# Minibinder variants against a YsxB-like protein

The target is a YsxB-like protein, or possibly one domain of it.

Target sequence: MTEIRWAETADICYIRAEGHAGYNPGNDIVCAAISALMQTLYAAMDSVCHAAATERHSDGMMAVIAYKERDNRKEAETLFHGVLCGLELIAEEYADCVKMERLTGEQIPDCGRGQ

The site is mostly helical. One side, from I29 to V48, mixes alanines with larger aliphatic residues and a few polar ones. The other, from E77 to Y94, includes two glycines, G82 and G86, with hydrophobic neighbours and the acidic E93 near one end.

The design is a 75-residue minibinder that meets the site with its helices 1 and 3.

Starting sequence: GLLEELRRPFLEQLRSVAGPNAAERADRRIERYINGDDEEEPDLSMKGVDVNNPLAVSVQFFRIAARAFLSFASQ

The two are predicted to dock like this:
């Protein structure tokens, strides 16, 4: 089961993908697709929106945090909502192994808040 | 424009994950979707998308990209 959790505040866009793909070929491909979209989000926040972003990896987890400022907020939100729609398409196609859940802003990791 | 700024990094990630031949096939499928040439997924096209509306472009591109990746994976 792969769980995609996301949150958005006025200042932060956050996505976290977590879970093991297992040895099922469909799960491996789904994890690869999710990773490709999230890596694209991370790269394009810099190149298109000029928004500061961080990417974190650990065993079985990937997360992207992007920071919105007045000059890039609309562009960053445009990119973020597009990626969410792509991830939703994946989750709908693979509903047995992918779940998406919206979090509150309070559930975003603290390390992104003081900056 | 925005479409090309999103398409480029997506294809780079796909090449890294699945190799250059798979990335090229996916890119050709993305092109078919963009141009409205795919009979199975006619709603995944850029026809009728207002290119001056960045949200519409972003939303539609990422839906196209996700479908293209999944189509490759199902083969």
């Amino acid at each position: 089961m792969t769980e995609i959790r996301w949150a958005e505040t006025a200042d932060i866009c956050y996505i976290r993908a977590e879970g093991h793909a297992g040895y099922n070929p469909g799960n491996d491909i789904v994890c690869a697709a999710i990773s490709a979209l999230m890596q694209t989000l991370y790269a394009a926040m810099d190149s298109v929106c000029h928004a500061a972003a961080t990417e974190r990896h650990s065993d079985g987890m990937m997360a992207v945090i992007a920071y919105k400022e007045r000059d890039n907020r609309k562009e960053a939100e445009t990119l973020f909502h597009g990626v969410l729609c792509g991830l939703e398409l994946i989750a709908e196609e693979y509903a047995d192994c992918v779940k998406m859940e919206r979090l509150t802003g309070e559930q975003i990791p603290d390390c992104g808040r003081g900056q | 424009g925005l479409l090309e700024e999103l398409r480029r990094p997506f294809l780079e990630q796909l090449r890294s994950v699945a190799g250059p031949n798979a990335a090229e096939r996916a890119d050709r499928r993305i092109e078919r979707y963009i141009n409205g040439d795919d009979e199975e997924e006619p709603d995944l096209s850029m026809k009728g998308v207002d290119v001056n509306n960045p949200l519409a472009v972003s939303v539609q591109f990422f839906r196209i990209a996700a479908r293209a990746f999944l189509s490759f994976a199902s083969q």

Each trial applies one or two swaps to the binder and is compared with the best design so far. All structures and changes in binding described here come from computation, not experiment.

## Helix 3 and the middle of the site

Trial 1, R15→E/F62→A, is expected to give a weaker binder than the start. Binder F62, on helix 3, spans both sides of the site, against target L37, T40, L79, G82 and V83, while R15 on helix 1 has no lasting contact. The variant cannot be placed reliably on the target. Losing the ring is the likelier cause, though the swaps are not tested separately.

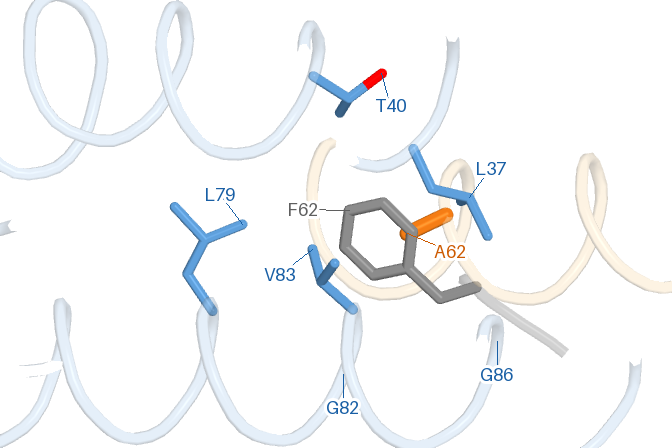
F62→A with target L37, T40, L79, G82, V83 and G86, showing the old side chain in gray, the new one in orange and target residues in blue. Each close-up shows one of several predicted models, with close polar atoms joined by dashes; a bond that most other predictions lack is treated as absent in the text.

In trial 2, P54→H/F62→G also yields a weaker predicted binder. Binder P54, on helix 3, only grazes target T78. Glycine removes the whole side chain at 62 and tends to loosen helices, either of which could explain why no dependable binding arrangement emerges.

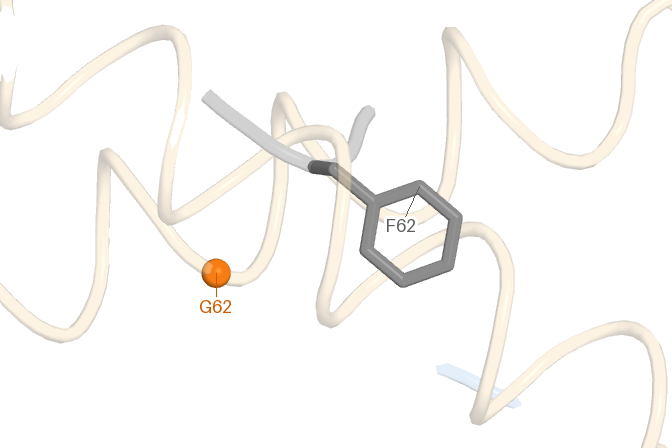
F62→G, with the old binder overlaid on the new pose and no target residue near enough to draw.

Trial 3 combines F62→V/F69→L, and a weaker binder is again expected. Binder F69, further along helix 3, covers target A32, A33 and A36. The new contacts are uncertain, but both replacements are hydrophobic, which suggests that size or shape matters at one or both positions. The starting design remains the best so far.

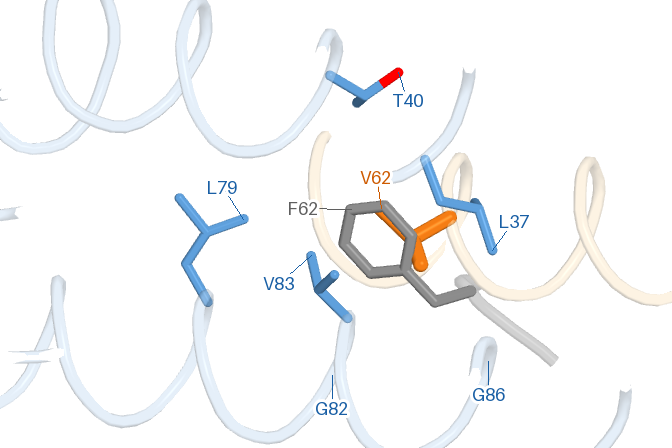
F62→V with target L37, T40, L79, G82, V83 and G86.

## The ends of helix 3

With F72→L alone, trial 4 is expected to be a much stronger binder. Binder F72 has no persistent target contact, and L72 only brushes target I29, so the contacts do not explain a gain this large. L72 is carried forward.

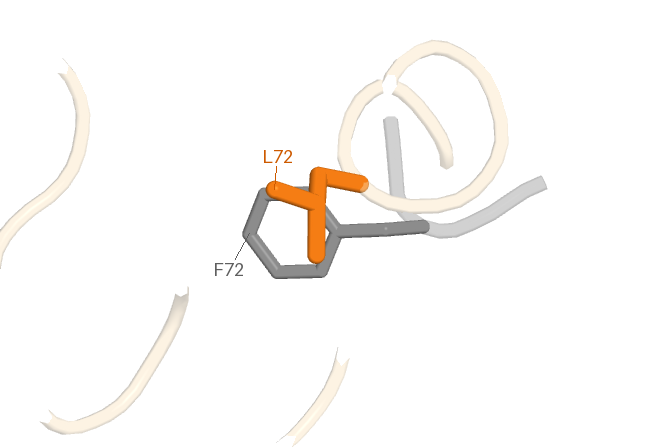
F72→L, with no target residue close enough to show.

Trial 5, L55→F/R67→N, is predicted to bind far more weakly and is dropped. Binder L55 rests on target T78, and binder R67 forms a salt bridge with target E93. Neutral asparagine cannot keep that charge pair, and phenylalanine may fit poorly at 55. Without a trustworthy model of the new complex, neither explanation can be singled out.

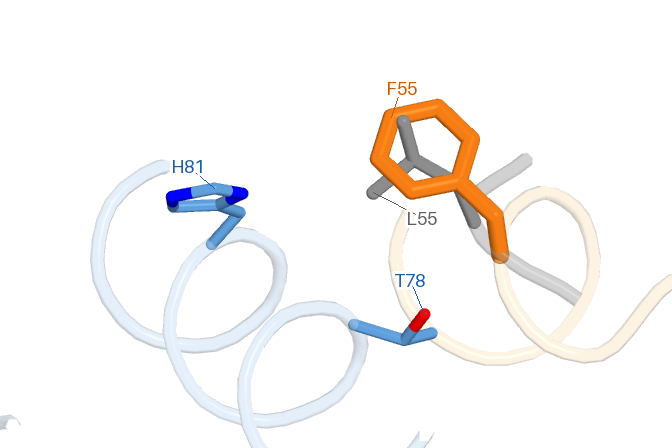
L55→F beside target T78 and H81.

## Helix 1 and the surface around target T40

Q13→D, in trial 6, makes for a much weaker predicted binder, so Q13 stays. On helix 1, this glutamine lies against target A36 and Q39. Aspartate keeps the Q39 contact and hydrogen bonds to both the side chain and backbone of target T40, but loses A36. The new bonds may not repay the cost of drawing a short, charged group out of water.

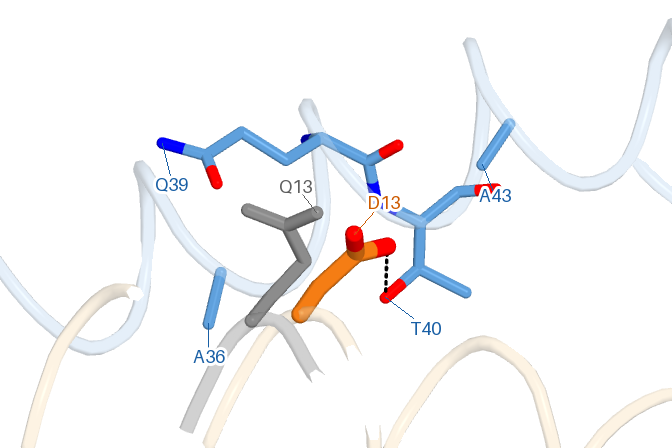
Q13→D with target A36, Q39, T40 and A43.

Trial 7 pairs P9→S/R63→Y and is expected to be a far weaker binder. Binder P9, on helix 1, sits on target T40, while R63 on helix 3 lies along target C85 and L89. Serine offers less nonpolar surface, and tyrosine cannot flex as arginine does. Either could matter, but the variant's placement is unresolved, and neither swap is kept.

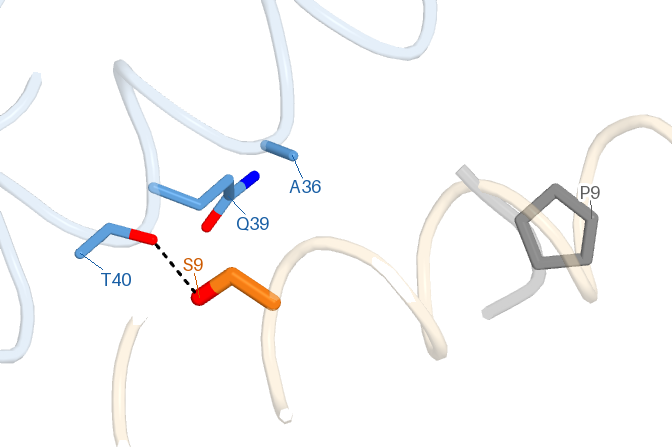
P9→S with target A36, Q39 and T40, the old binder superimposed on the new pose.

A stronger binder is expected from F10→L in trial 8. The contact made by this helix 1 position shifts from target L37 to T40. Elsewhere, binder F62 regains target L79, a contact it has in the starting design, and binder F69 loses target A36. The smaller side chain may let the helices settle differently in this sequence. L10 joins the best design so far.

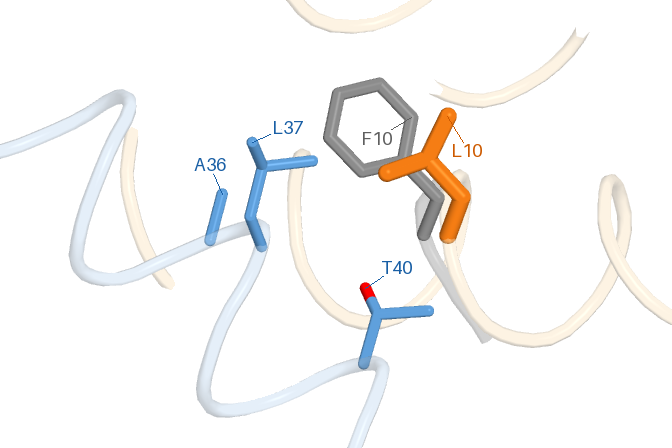
F10→L with target A36, L37 and T40.

## Along the face of helix 3

Trial 9 introduces L55→E/F69→T, and the result is expected to be a stronger binder. Where binder L55 only skims target T78 and H81, E55 hydrogen bonds to H81. Binder F69, by now against target I29, A32 and A33, gives way to a threonine resting on A33, and binder L72 settles onto target I29. The gain could come from the polar contact, a closer fit around the smaller residue, or both. Both swaps are carried forward.

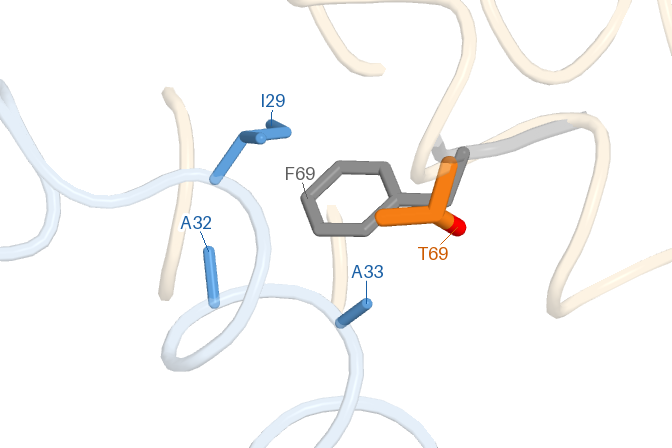
F69→T with target I29, A32 and A33.

The single swap F62→Y in trial 10 gives a much weaker predicted binder. Tyrosine touches the same target residues as phenylalanine (L37, T40, L79, G82 and V83), although binder E55 loses its hydrogen bond to target H81. The only chemical difference is a hydroxyl, which is probably costly to bury in this close, largely nonpolar pocket. F62 is retained.

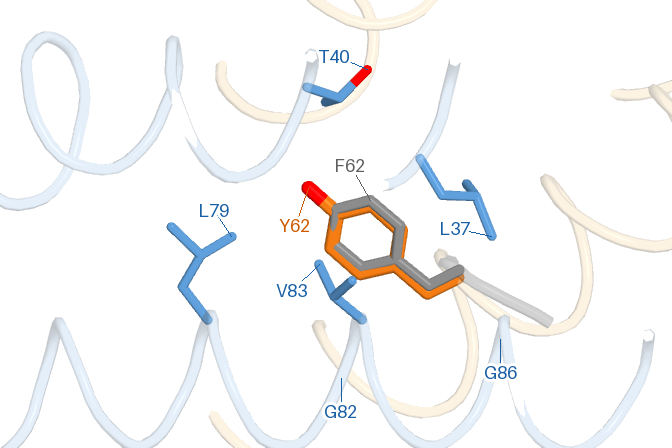
F62→Y among target L37, T40, L79, G82, V83 and G86.

## Helix 1 beside target A36 and L37

Trial 11, P9→V/L10→F, is expected to produce a stronger binder. Binder V9 sits on target T40 as proline did. L10 has only glancing contacts at this stage, whereas the restored F10 presses against target A36 and L37. Binder Q13 also gains a hydrogen bond to target Q39, and binder V17 and T69 reach target S35 and I29, respectively.

Replacing proline restores a backbone NH and may make helix 1 more regular. Since leucine is favored in trial 8, either the preference at 10 depends on its surroundings or valine outweighs a cost of phenylalanine. Both swaps enter the best design so far.

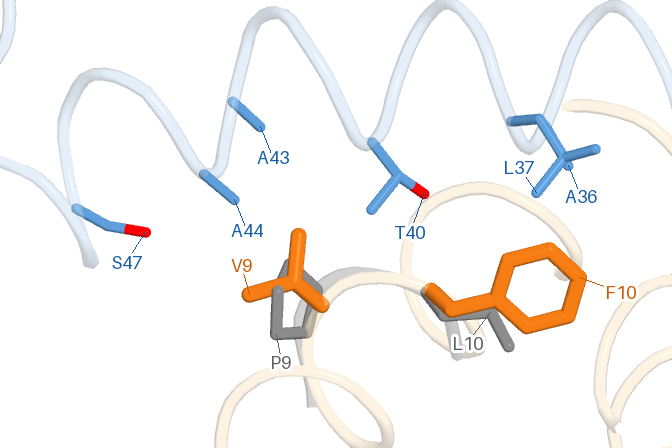
P9→V/L10→F with target A36, L37, T40, A43, A44 and S47.

## The patch around target I90 and E93

In trial 12, P54→Y/R67→W leaves predicted binding about the same, and neither swap is adopted. Binder position 54 still only grazes target T78. W67 trades the salt bridge for packing against target L89 and E93, while binder Q13 loses its hydrogen bond to target Q39. The salt bridge therefore seems replaceable, perhaps because the broad ring compensates.

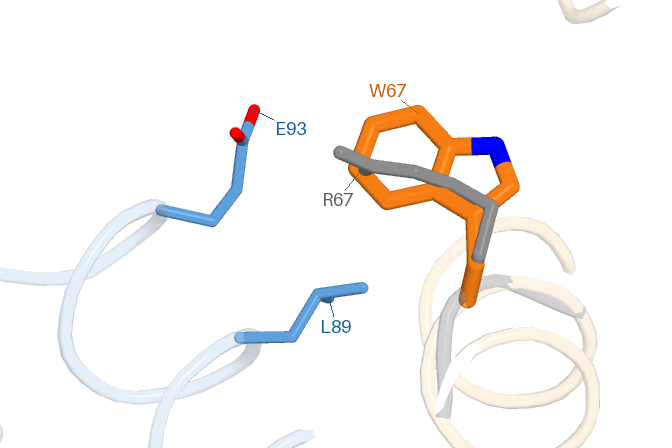
R67→W beside target L89 and E93.

Trial 13 makes L14→V/L70→K, and a far weaker binder is expected. Binder L14, on helix 1, touches target A36, and L70 on helix 3 nestles among target V30, I90 and Y94. The variant has no reliable docked structure. A charge in that hydrophobic patch is a plausible cause, though the shorter, less helix-friendly valine may contribute.

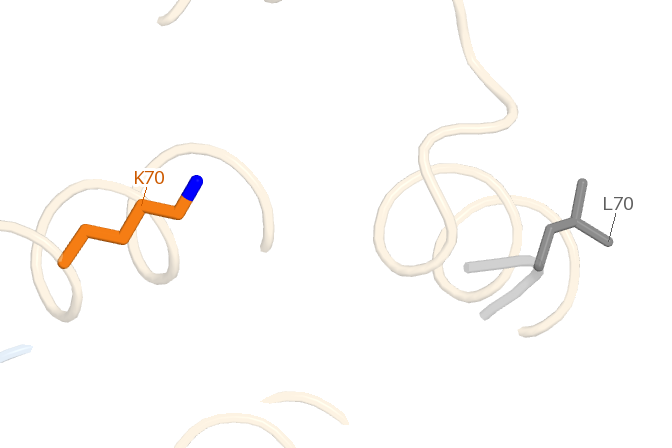
L70→K, with the old binder laid over the new pose and no target residue within drawing distance.

A66→W/L70→Y, in trial 14, is likewise predicted to be a much weaker binder. Binder A66 fits against target G86 and I90, where the helices probably run too close to admit tryptophan. Tyrosine also brings bulk and a hydroxyl to the patch occupied by binder L70. Crowding remains an inference, since the new complex is poorly defined. Nothing from trials 13 or 14 is kept.

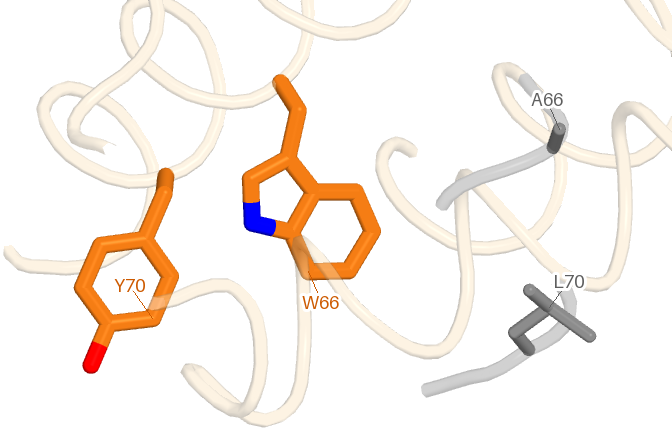
A66→W/L70→Y, with the old binder overlaid on the new pose and no target residue near enough to show.

## The flanks of the interface

Trial 15 reverses a charge with E55→K and is expected to bind about as well as the best design so far. Binder E55 both touches and hydrogen bonds to target H81, while lysine keeps only the packing. Neither that bond nor the negative charge appears essential. E55 stays.

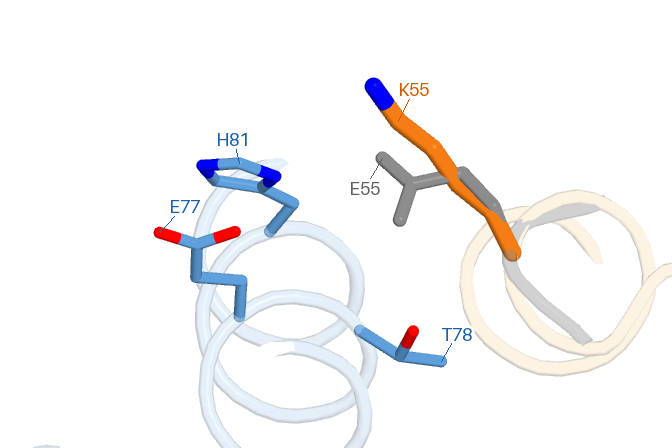
E55→K with target E77, T78 and H81.

For S16→H/L70→V in trial 16, the prediction is a far weaker binder, and the pair is dropped. Binder S16, on helix 1, only brushes target Q39, and histidine makes no lasting contact. V70 loses leucine's hold on target V30, I90 and Y94, and binder V17 comes away from target S35. Valine is nonpolar but shorter, so lost reach at 70 is the likelier explanation.

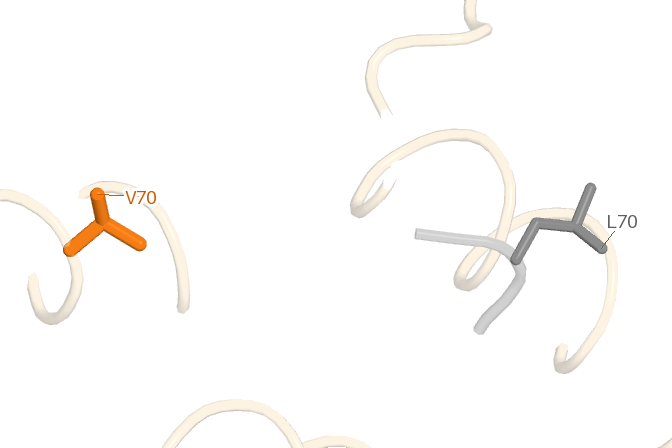
L70→V, with the old binder superimposed on the new pose and no target residue close enough to draw.

Trial 17, V9→I/V17→K, brings no clear change in expected binding. Binder I9 keeps target T40 and adds A44, while K17 keeps target S35 but loses A32. Binder E5 picks up target V48, and binder Q13 gains target A36 while giving up its T40 contact and its hydrogen bond to Q39. These shifts may cancel or simply matter little, and the swaps are not carried forward.

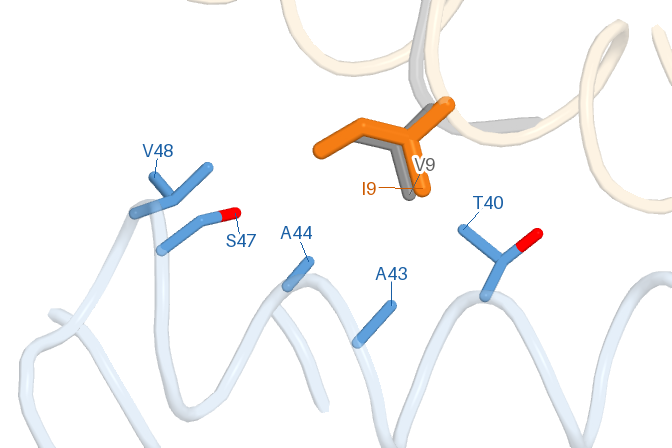
V9→I with target T40, A43, A44, S47 and V48.

With V17→A/E55→A, trial 18 is expected to be about an equally strong binder. Binder A17 keeps target A32 but not S35, and A55 leaves target H81 and merely skims T78. Binder Q13 gains target A36 and loses its bond to Q39, while binder A66 adds target L89. Trimming both side chains at no clear cost suggests that they are peripheral. The best design so far is unchanged.

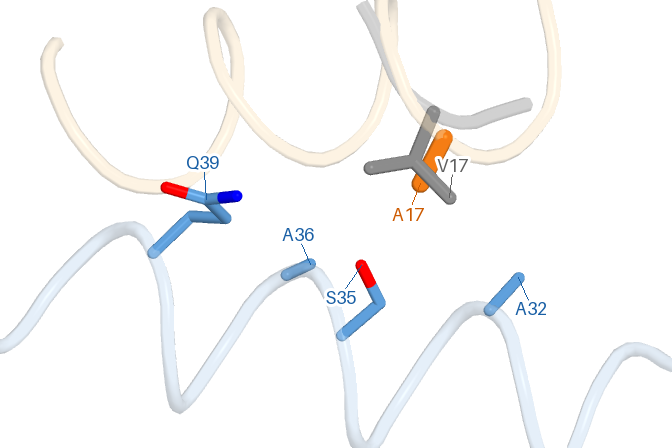
V17→A with target A32, S35, A36 and Q39.

## The interface as a whole

The best design overall comes from trial 11 and is expected to be a much stronger binder than the start. It carries P9→V/L55→E/F69→T/F72→L, with position 10 back at phenylalanine.

Final sequence: GLLEELRRVFLEQLRSVAGPNAAERADRRIERYINGDDEEEPDLSMKGVDVNNPEAVSVQFFRIAARATLSLASQ

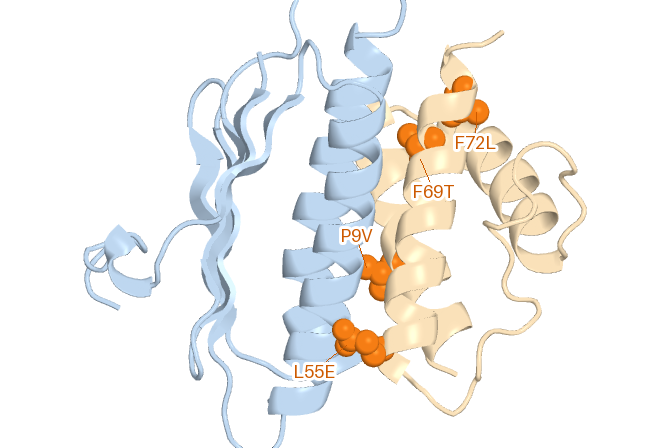
The whole final complex, with the target in pale blue, the binder in pale orange and side chains that differ from the start as orange spheres.

The predictions favor a closely fitted hydrophobic face on binder helix 3: phenylalanine at 62 over target G82 and its neighbours, a small residue at 66 against target G86, and leucine at 70 reaching target V30, I90 and Y94. The evidence is most direct at 62, since 66 and 70 change only in paired swaps. Near target I29, leucine is strongly preferred to phenylalanine at binder position 72, and threonine at 69 is favored in combination with E55.

On binder helix 1, the predictions favor valine or isoleucine at 9 against target T40, phenylalanine or leucine at 10, neutral glutamine at 13 and, less certainly, leucine at 14. Binder positions 17 and 55 accept small or charged residues. Long side chains that can lie along the target appear to suit 63 and 67, though neither is tested alone.

The modelled outcomes argue against shrinking binder F62 or giving it a hydroxyl, placing aspartate at 13, adding bulk at 66, and putting a shorter, charged or polar aromatic side chain at 70.